# Reshaping a nanobody against Rv0095c

The target is the putative uncharacterized protein Rv0095c from Mycobacterium tuberculosis.

Target sequence: MLANSREELVEVFDALDADLDRLDEVSFEVLSTPERLRSLERLECLARRLPAAQHTLINQLDTQASEEELGGTLCCALANRLRITKPEAGRRSAEAKP

Starting nanobody, numbered sequentially along the chain: EVQLVESGGGVVQPGGSLRLSCAASGFRIRNYGMSWVRQAPGKGPEWVSSIERNDDETLYADSVKGRFTISRDNSKNTLYLQMNSLRPEDTALYYCAKEHSISPELVYSSQGTLVTVSS

Computed backbone of the complex, before any changes:
Amino acid sequence: MLANSREELVEVFDALDADLDRLDEVSFEVLSTPERLRSLERLECLARRLPAAQHTLINQLDTQASEEELGGTLCCALANRLRITKPEAGRRSAEAKP
Amino acid sequence: EVQLVESGGGVVQPGGSLRLSCAASGFRIRNYGMSWVRQAPGKGPEWVSSIERNDDETLYADSVKGRFTISRDNSKNTLYLQMNSLRPEDTALYYCAKEHSISPELVYSSQGTLVTVSS
């Protein structure tokens, strides 16, 4: 089974956005206090997992994309596309290196 | 599950107006580009109009500019197409469609709503 086909990656991002849309609409009123605490822990865990995917993408851009394709250096491209400062783009680029 | 359900089609005379609705569920339309596409009898799909996510910039096919208006109500999760000055060549099955998150390719509803313009 090809887990990394283009179509599967498109579907993964569609599903992530759909689940976040649903999460934005939920009410936590039906949960007990312990369940609310577990939900907070889960959200924190999920947030800590996102940088791994970002680092993979940044590293692949750094190693596989030309400056012509990026429209400049990697740092400048990241700052422009992600709408972050150049110092922050530099930090994320450094963190993505193996 | 992503679902798109169109309504508002019908039979009208040339020069008439209709307003199509597309109720979305399983996702929030404000986060995606949305489009209307139509298919006339015996023809292939024809893109009609799109509205971009967040900033609501709109695009129209030349054949409908000035006559059709795309809009959405994010609080009702509903996309609209206001069709004015209808012509017989606007007769078609109209579908709403959603863009993918990282790709401009469209995801269509299965049903559509039929618009017939005849004298």

Every structure and binding effect described here is calculated, not measured.

## The CDR3 loop and the target helix

The nanobody's Ile102 rests against the target's Val10 and Phe13. What happens when the first step changes Ile102 to Leu?

Prediction: The variant is predicted to bind worse, so the starting design remains the current lead. Leucine gets no reliable placement on the target. The two side chains are equally large but branch differently, which suggests that shape matters here.

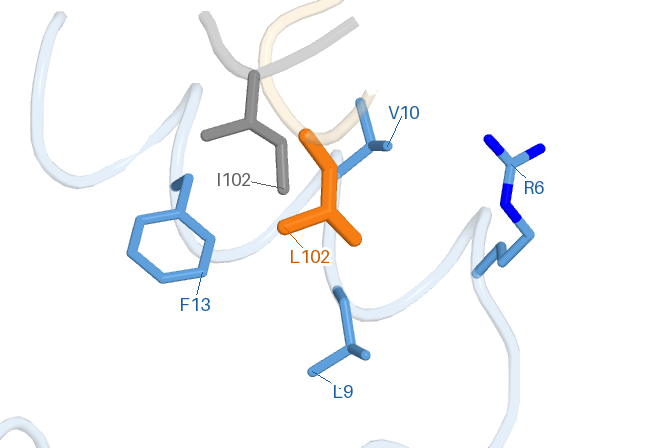
Ile102 to Leu, with the old side chain in gray, the new one in orange, and target residues Arg6, Leu9, Val10 and Phe13 in blue. Each close-up shows one of several predicted models, with close polar atoms joined by dashes; some don't hold up in repeat predictions, and the text doesn't count them.

Next door, Ser101 lies against the target's Phe13 and Asp14, hydrogen bonding to Asp17 and, through its backbone, to Asp14. How does Ser101 to Lys fare?

Prediction: The calculation disfavors it, and no dependable binding geometry emerges. Lysine complements the nearby aspartates in charge, but it may be too long for the space serine occupies.

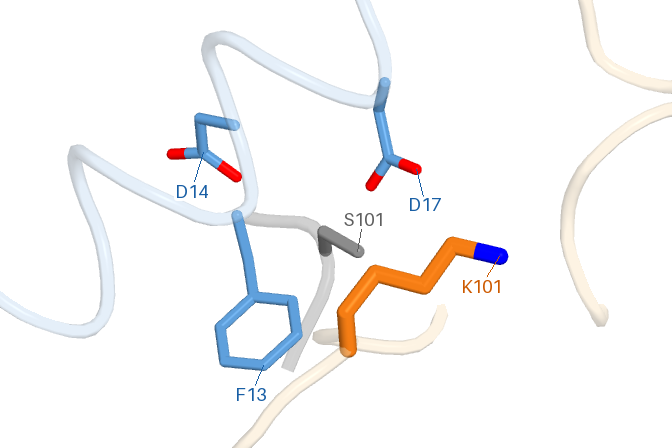
Ser101 to Lys, beside the target's Phe13, Asp14 and Asp17.

## The loops along the target's acidic stretch

In CDR1, the binder's Tyr32 leans on the target's Asp17. What does Tyr32 to Leu do?

Prediction: Computed binding is about the same, and tyrosine stays. The leucine variant's position on the target is uncertain, so contacts cannot explain the tie.

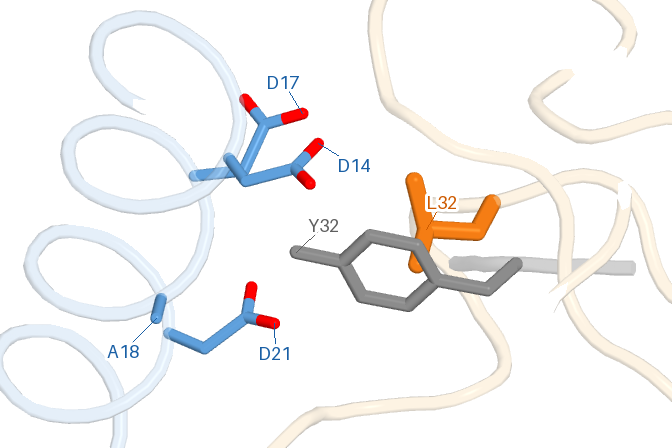
Tyr32 to Leu, with target residues Asp14, Asp17, Ala18 and Asp21.

The binder's Arg28 forms salt bridges with the target's Asp24 and Glu25, lies against Asp21 and Glu25, and makes a backbone hydrogen bond to Asp21. The binder's Asp55 has no lasting target contact. What if one step changes Arg28 to Lys and Asp55 to Asn?

Prediction: The pair slightly outperforms the start in silico and becomes the current lead. Lys28 keeps only the Glu25 salt bridge, and Asn55 finds no steady partner. Removing a negative charge may help against an acidic target, but neither substitution can be credited alone.

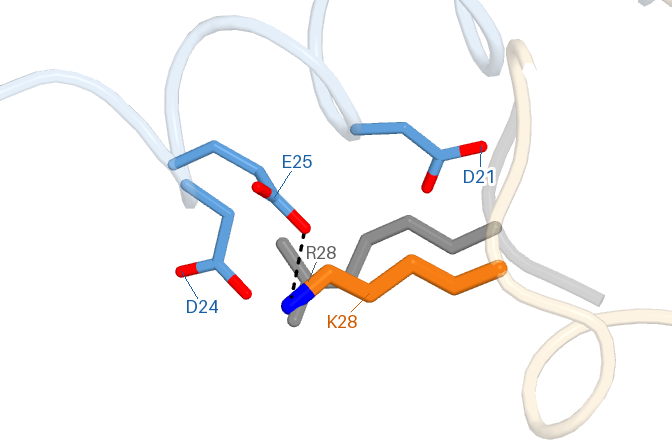
Arg28 to Lys, facing the target's Asp21, Asp24 and Glu25.

With Lys28 now paired to the target's Glu25, what follows from changing Lys28 to Tyr?

Prediction: The calculation finds little difference, and the current lead keeps lysine. Tyrosine lies across the target's Asp21, Asp24 and Glu25, so broader packing may offset the lost salt bridge.

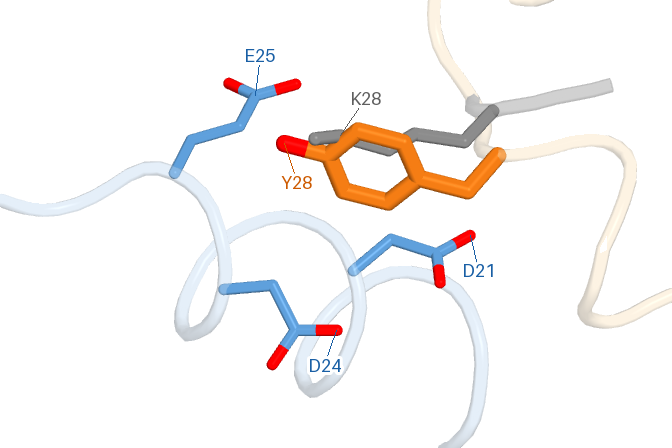
Lys28 to Tyr, alongside target residues Asp21, Asp24 and Glu25.

Back in CDR3, Ser101 still touches the target's Phe13 and hydrogen bonds with Asp14 and Asp17. What is the effect of Ser101 to Tyr?

Prediction: This substitution is predicted to weaken binding greatly, and the modelled arrangement is unreliable. As with lysine, a plausible cause is a large side chain intruding where the loop approaches the helix closely.

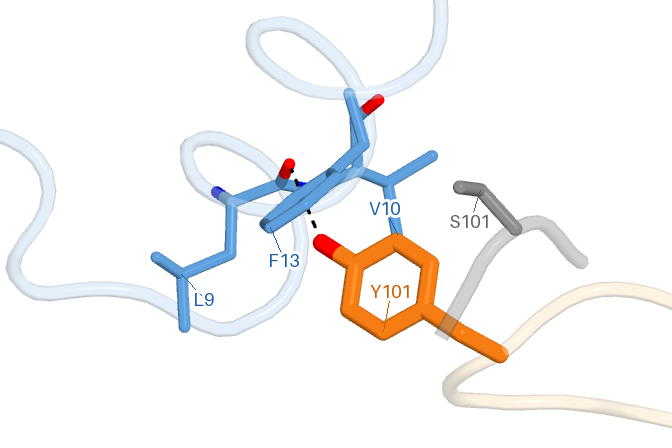
Ser101 to Tyr, with the old binder overlaid on the new pose and the target's Leu9, Val10 and Phe13 drawn.

The next step reverses the charge of the binder residue that bridges to the target's Glu25. How does Lys28 to Asp compare with the current lead?

Prediction: It underperforms in silico, without a trustworthy pose. Since neutral tyrosine is tolerated, repulsion from the target's acidic residues is a likelier cause than the missing salt bridge alone.

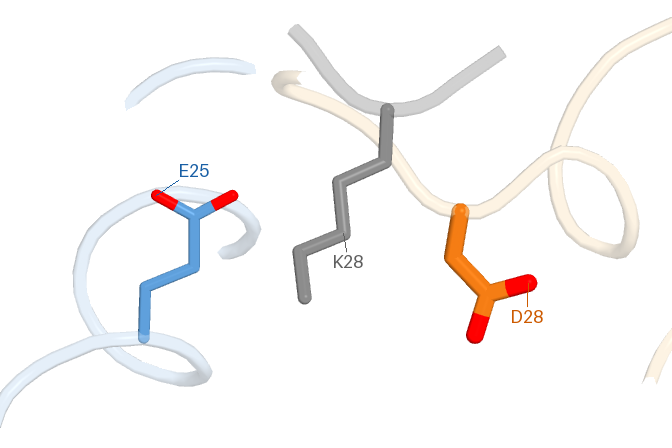
Lys28 to Asp, near the target's Glu25.

In CDR2, Asn54 makes no consistent contact with the target. What comes of changing Asn54 to Asp?

Prediction: Expected binding hardly moves, and asparagine is retained. Asp54 only grazes Arg83 in a target loop, apparently too lightly for their opposite charges to pay off.

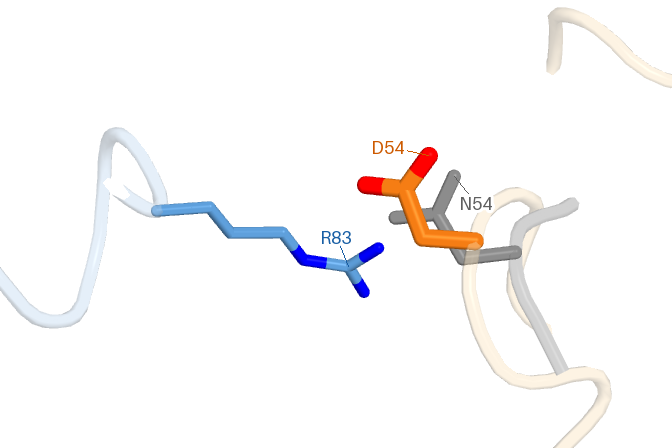
Asn54 to Asp, with the target's Arg83.

In CDR1, Lys28 pairs with the target's Glu25 while Asn31 hydrogen bonds to its Asp21. What about Lys28 to Asn together with Asn31 to His?

Prediction: The variant comes out roughly level in silico and is not carried forward. Asn28 merely brushes Asp21, Asp24 and Glu25, while His31 preserves the Asp21 hydrogen bond. Elsewhere, the binder's Ser101 gains hydrogen bonds to the target's Asp14 and Phe13 backbone. Gains and losses may cancel.

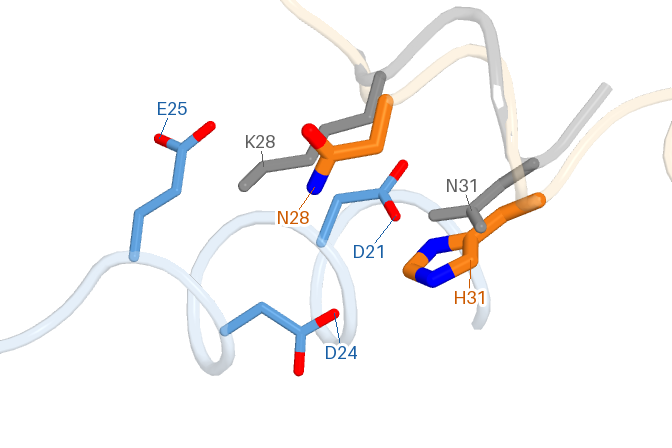
Lys28 to Asn and Asn31 to His, opposite the target's Asp21, Asp24 and Glu25.

## Around the Val10 and Phe13 patch

The binder's Ile102 still sits on the target's Val10 and Phe13. How does Ile102 to Leu play out now that the current lead carries Lys28 and Asn55?

Prediction: It is strongly disfavored by the calculation, again with no convincing placement. A loss in both backgrounds supports the idea that this patch prefers isoleucine's branching to leucine's.

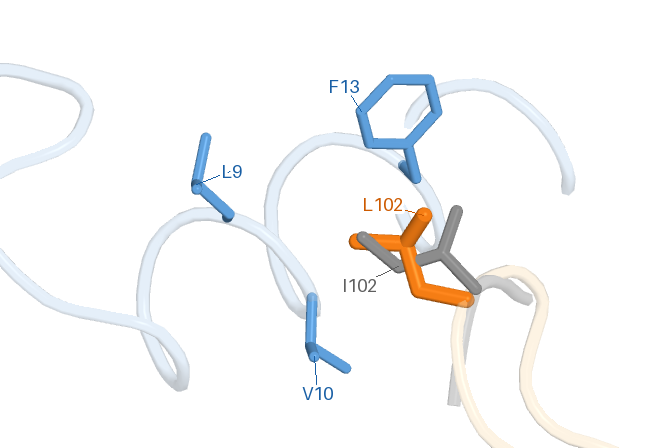
Ile102 to Leu, beside target residues Leu9, Val10 and Phe13.

In the current lead, Tyr32 contacts the target's Asp17 and hydrogen bonds to Asp21, while Ser101 engages the target's Phe13, Asp14 and Asp17. What results from combining Tyr32 to Arg with Ser101 to Asn?

Prediction: The combination is predicted to bind worse, and neither new residue can be located with confidence. The loss fits the other Ser101 substitutions, although Arg32 could also be responsible.

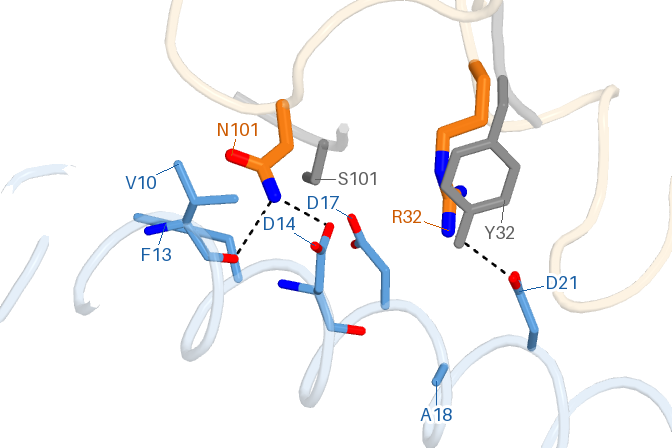
Ser101 to Asn and Tyr32 to Arg, with the target's Val10, Phe13, Asp14, Asp17, Ala18 and Asp21.

The binder's Ser103 hydrogen bonds to the target's Arg6 and touches Val10. Where does Ser103 to Val take the design?

Prediction: The substitution is predicted to strengthen binding and joins the current lead. Val103 gives up the Arg6 bond but stays against Val10, and the binder's Ser101 gains a hydrogen bond to Asp14. A nonpolar partner for Val10 is probably worth more than the lost polar contact.

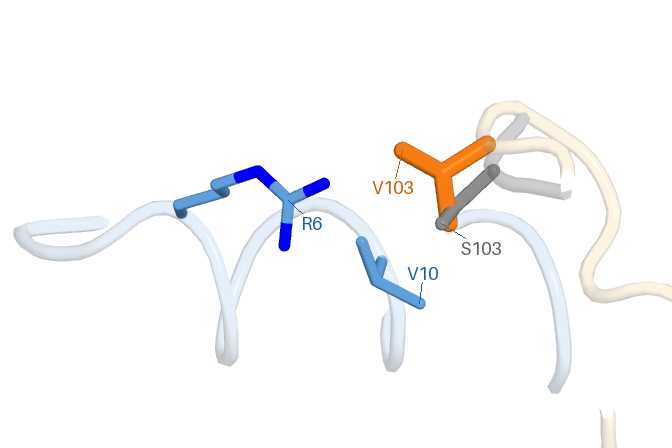
Ser103 to Val, next to the target's Arg6 and Val10.

## The CDR3 flank and the target's Arg6

Farther along the binder, Val107 has no stable contact with the target. What does a step from Val107 to Ala bring?

Prediction: The calculation favors it, making this variant the current lead. Ala107 has no steady target partner either, but the binder's Tyr32 gains a hydrogen bond to the backbone of the target's Asp17. The effect looks indirect, perhaps through a change in how the loop settles.

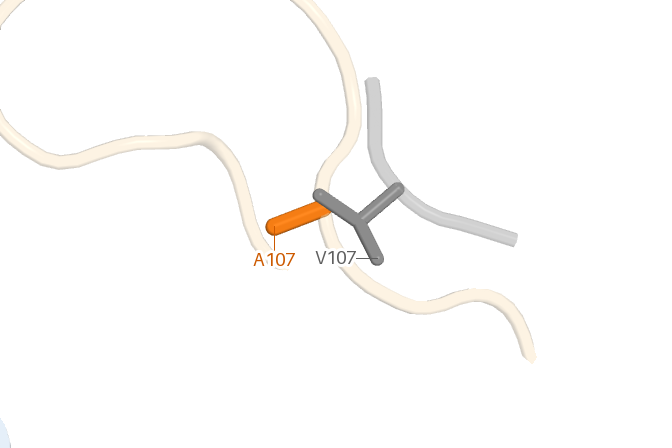
Val107 to Ala, with no target residue near enough to be drawn.

The binder's Glu105 forms a salt bridge with the target's Arg6. How does the design respond to Glu105 to Gln?

Prediction: Binding is predicted to weaken, so glutamate stays. Gln105 still hydrogen bonds to Arg6. Meanwhile, the binder's Asn31 gains a hydrogen bond to Asp24, and its Asn54 loses a backbone hydrogen bond that the current lead makes to Arg83. Glutamine has nearly the same shape as glutamate, which points to charge as the missing ingredient.

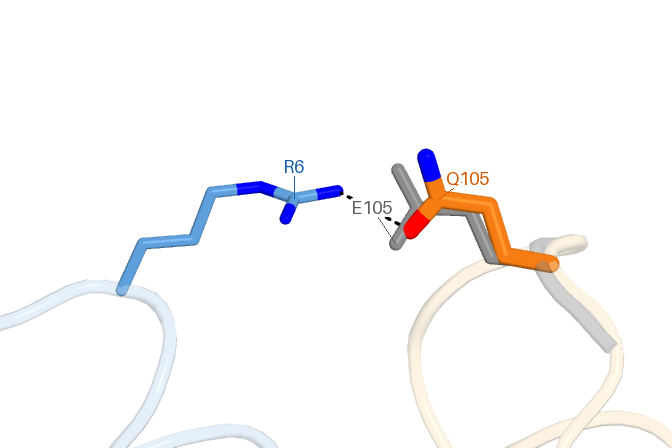
Glu105 to Gln, facing the target's Arg6.

Starting from that same salt bridge to Arg6, what does Glu105 to Trp do?

Prediction: It underperforms the current lead in silico. Trp105 rests on the target's Val10 instead of pairing with Arg6. The binder's Glu52 and Glu57 gain salt bridges to Arg83, and its Asn31 bonds to Asp24. However, the target's Asp17 loses its backbone hydrogen bond with Tyr32 and its salt bridge with the binder's Arg53, and the Asn54 bond to Arg83 disappears. The new contacts apparently cannot make up for those lost.

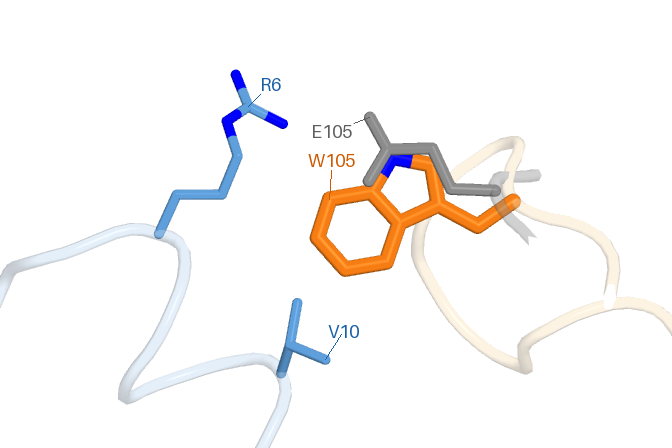
Glu105 to Trp, with target residues Arg6 and Val10.

## The whole interface

The best design carries Arg28 to Lys, Asp55 to Asn, Ser103 to Val and Val107 to Ala. It is predicted to bind far better than the start, with moderate confidence in the modelled interface.

Final sequence: EVQLVESGGGVVQPGGSLRLSCAASGFKIRNYGMSWVRQAPGKGPEWVSSIERNNDETLYADSVKGRFTISRDNSKNTLYLQMNSLRPEDTALYYCAKEHSIVPELAYSSQGTLVTVSS

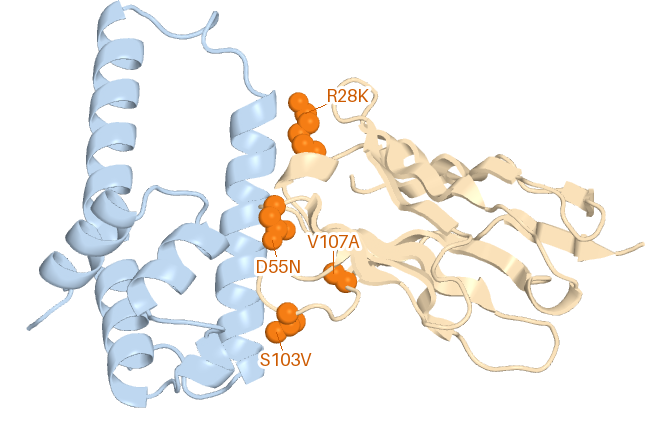
The final complex, with the target in pale blue, the binder in pale orange and side chains that differ from the start as orange spheres.

The predictions favor a CDR3 fitted closely to the target helix. The binder's Ile102 covers the target's Leu9, Val10 and Phe13, while Val103 adds a compact nonpolar partner for Val10. Beside them, the binder's His100 hydrogen bonds to Asp14, and the small, polar Ser101 to Asp14, Asp17 and the Phe13 backbone. At binder position 105, a negative charge opposite Arg6 is preferred.

Along the acidic stretch, the model has the binder's Tyr32 engaging Asp17 and Asp21, its Arg53 pairing with Asp17, and its Lys28 with Glu25, though position 28 also tolerates the neutral residues tried. Away from direct contact, alanine is favored over valine at binder position 107.

In the binder, the calculations argue against larger side chains at 101, leucine at 102, a negative charge at 28 and removal of the charge at 105.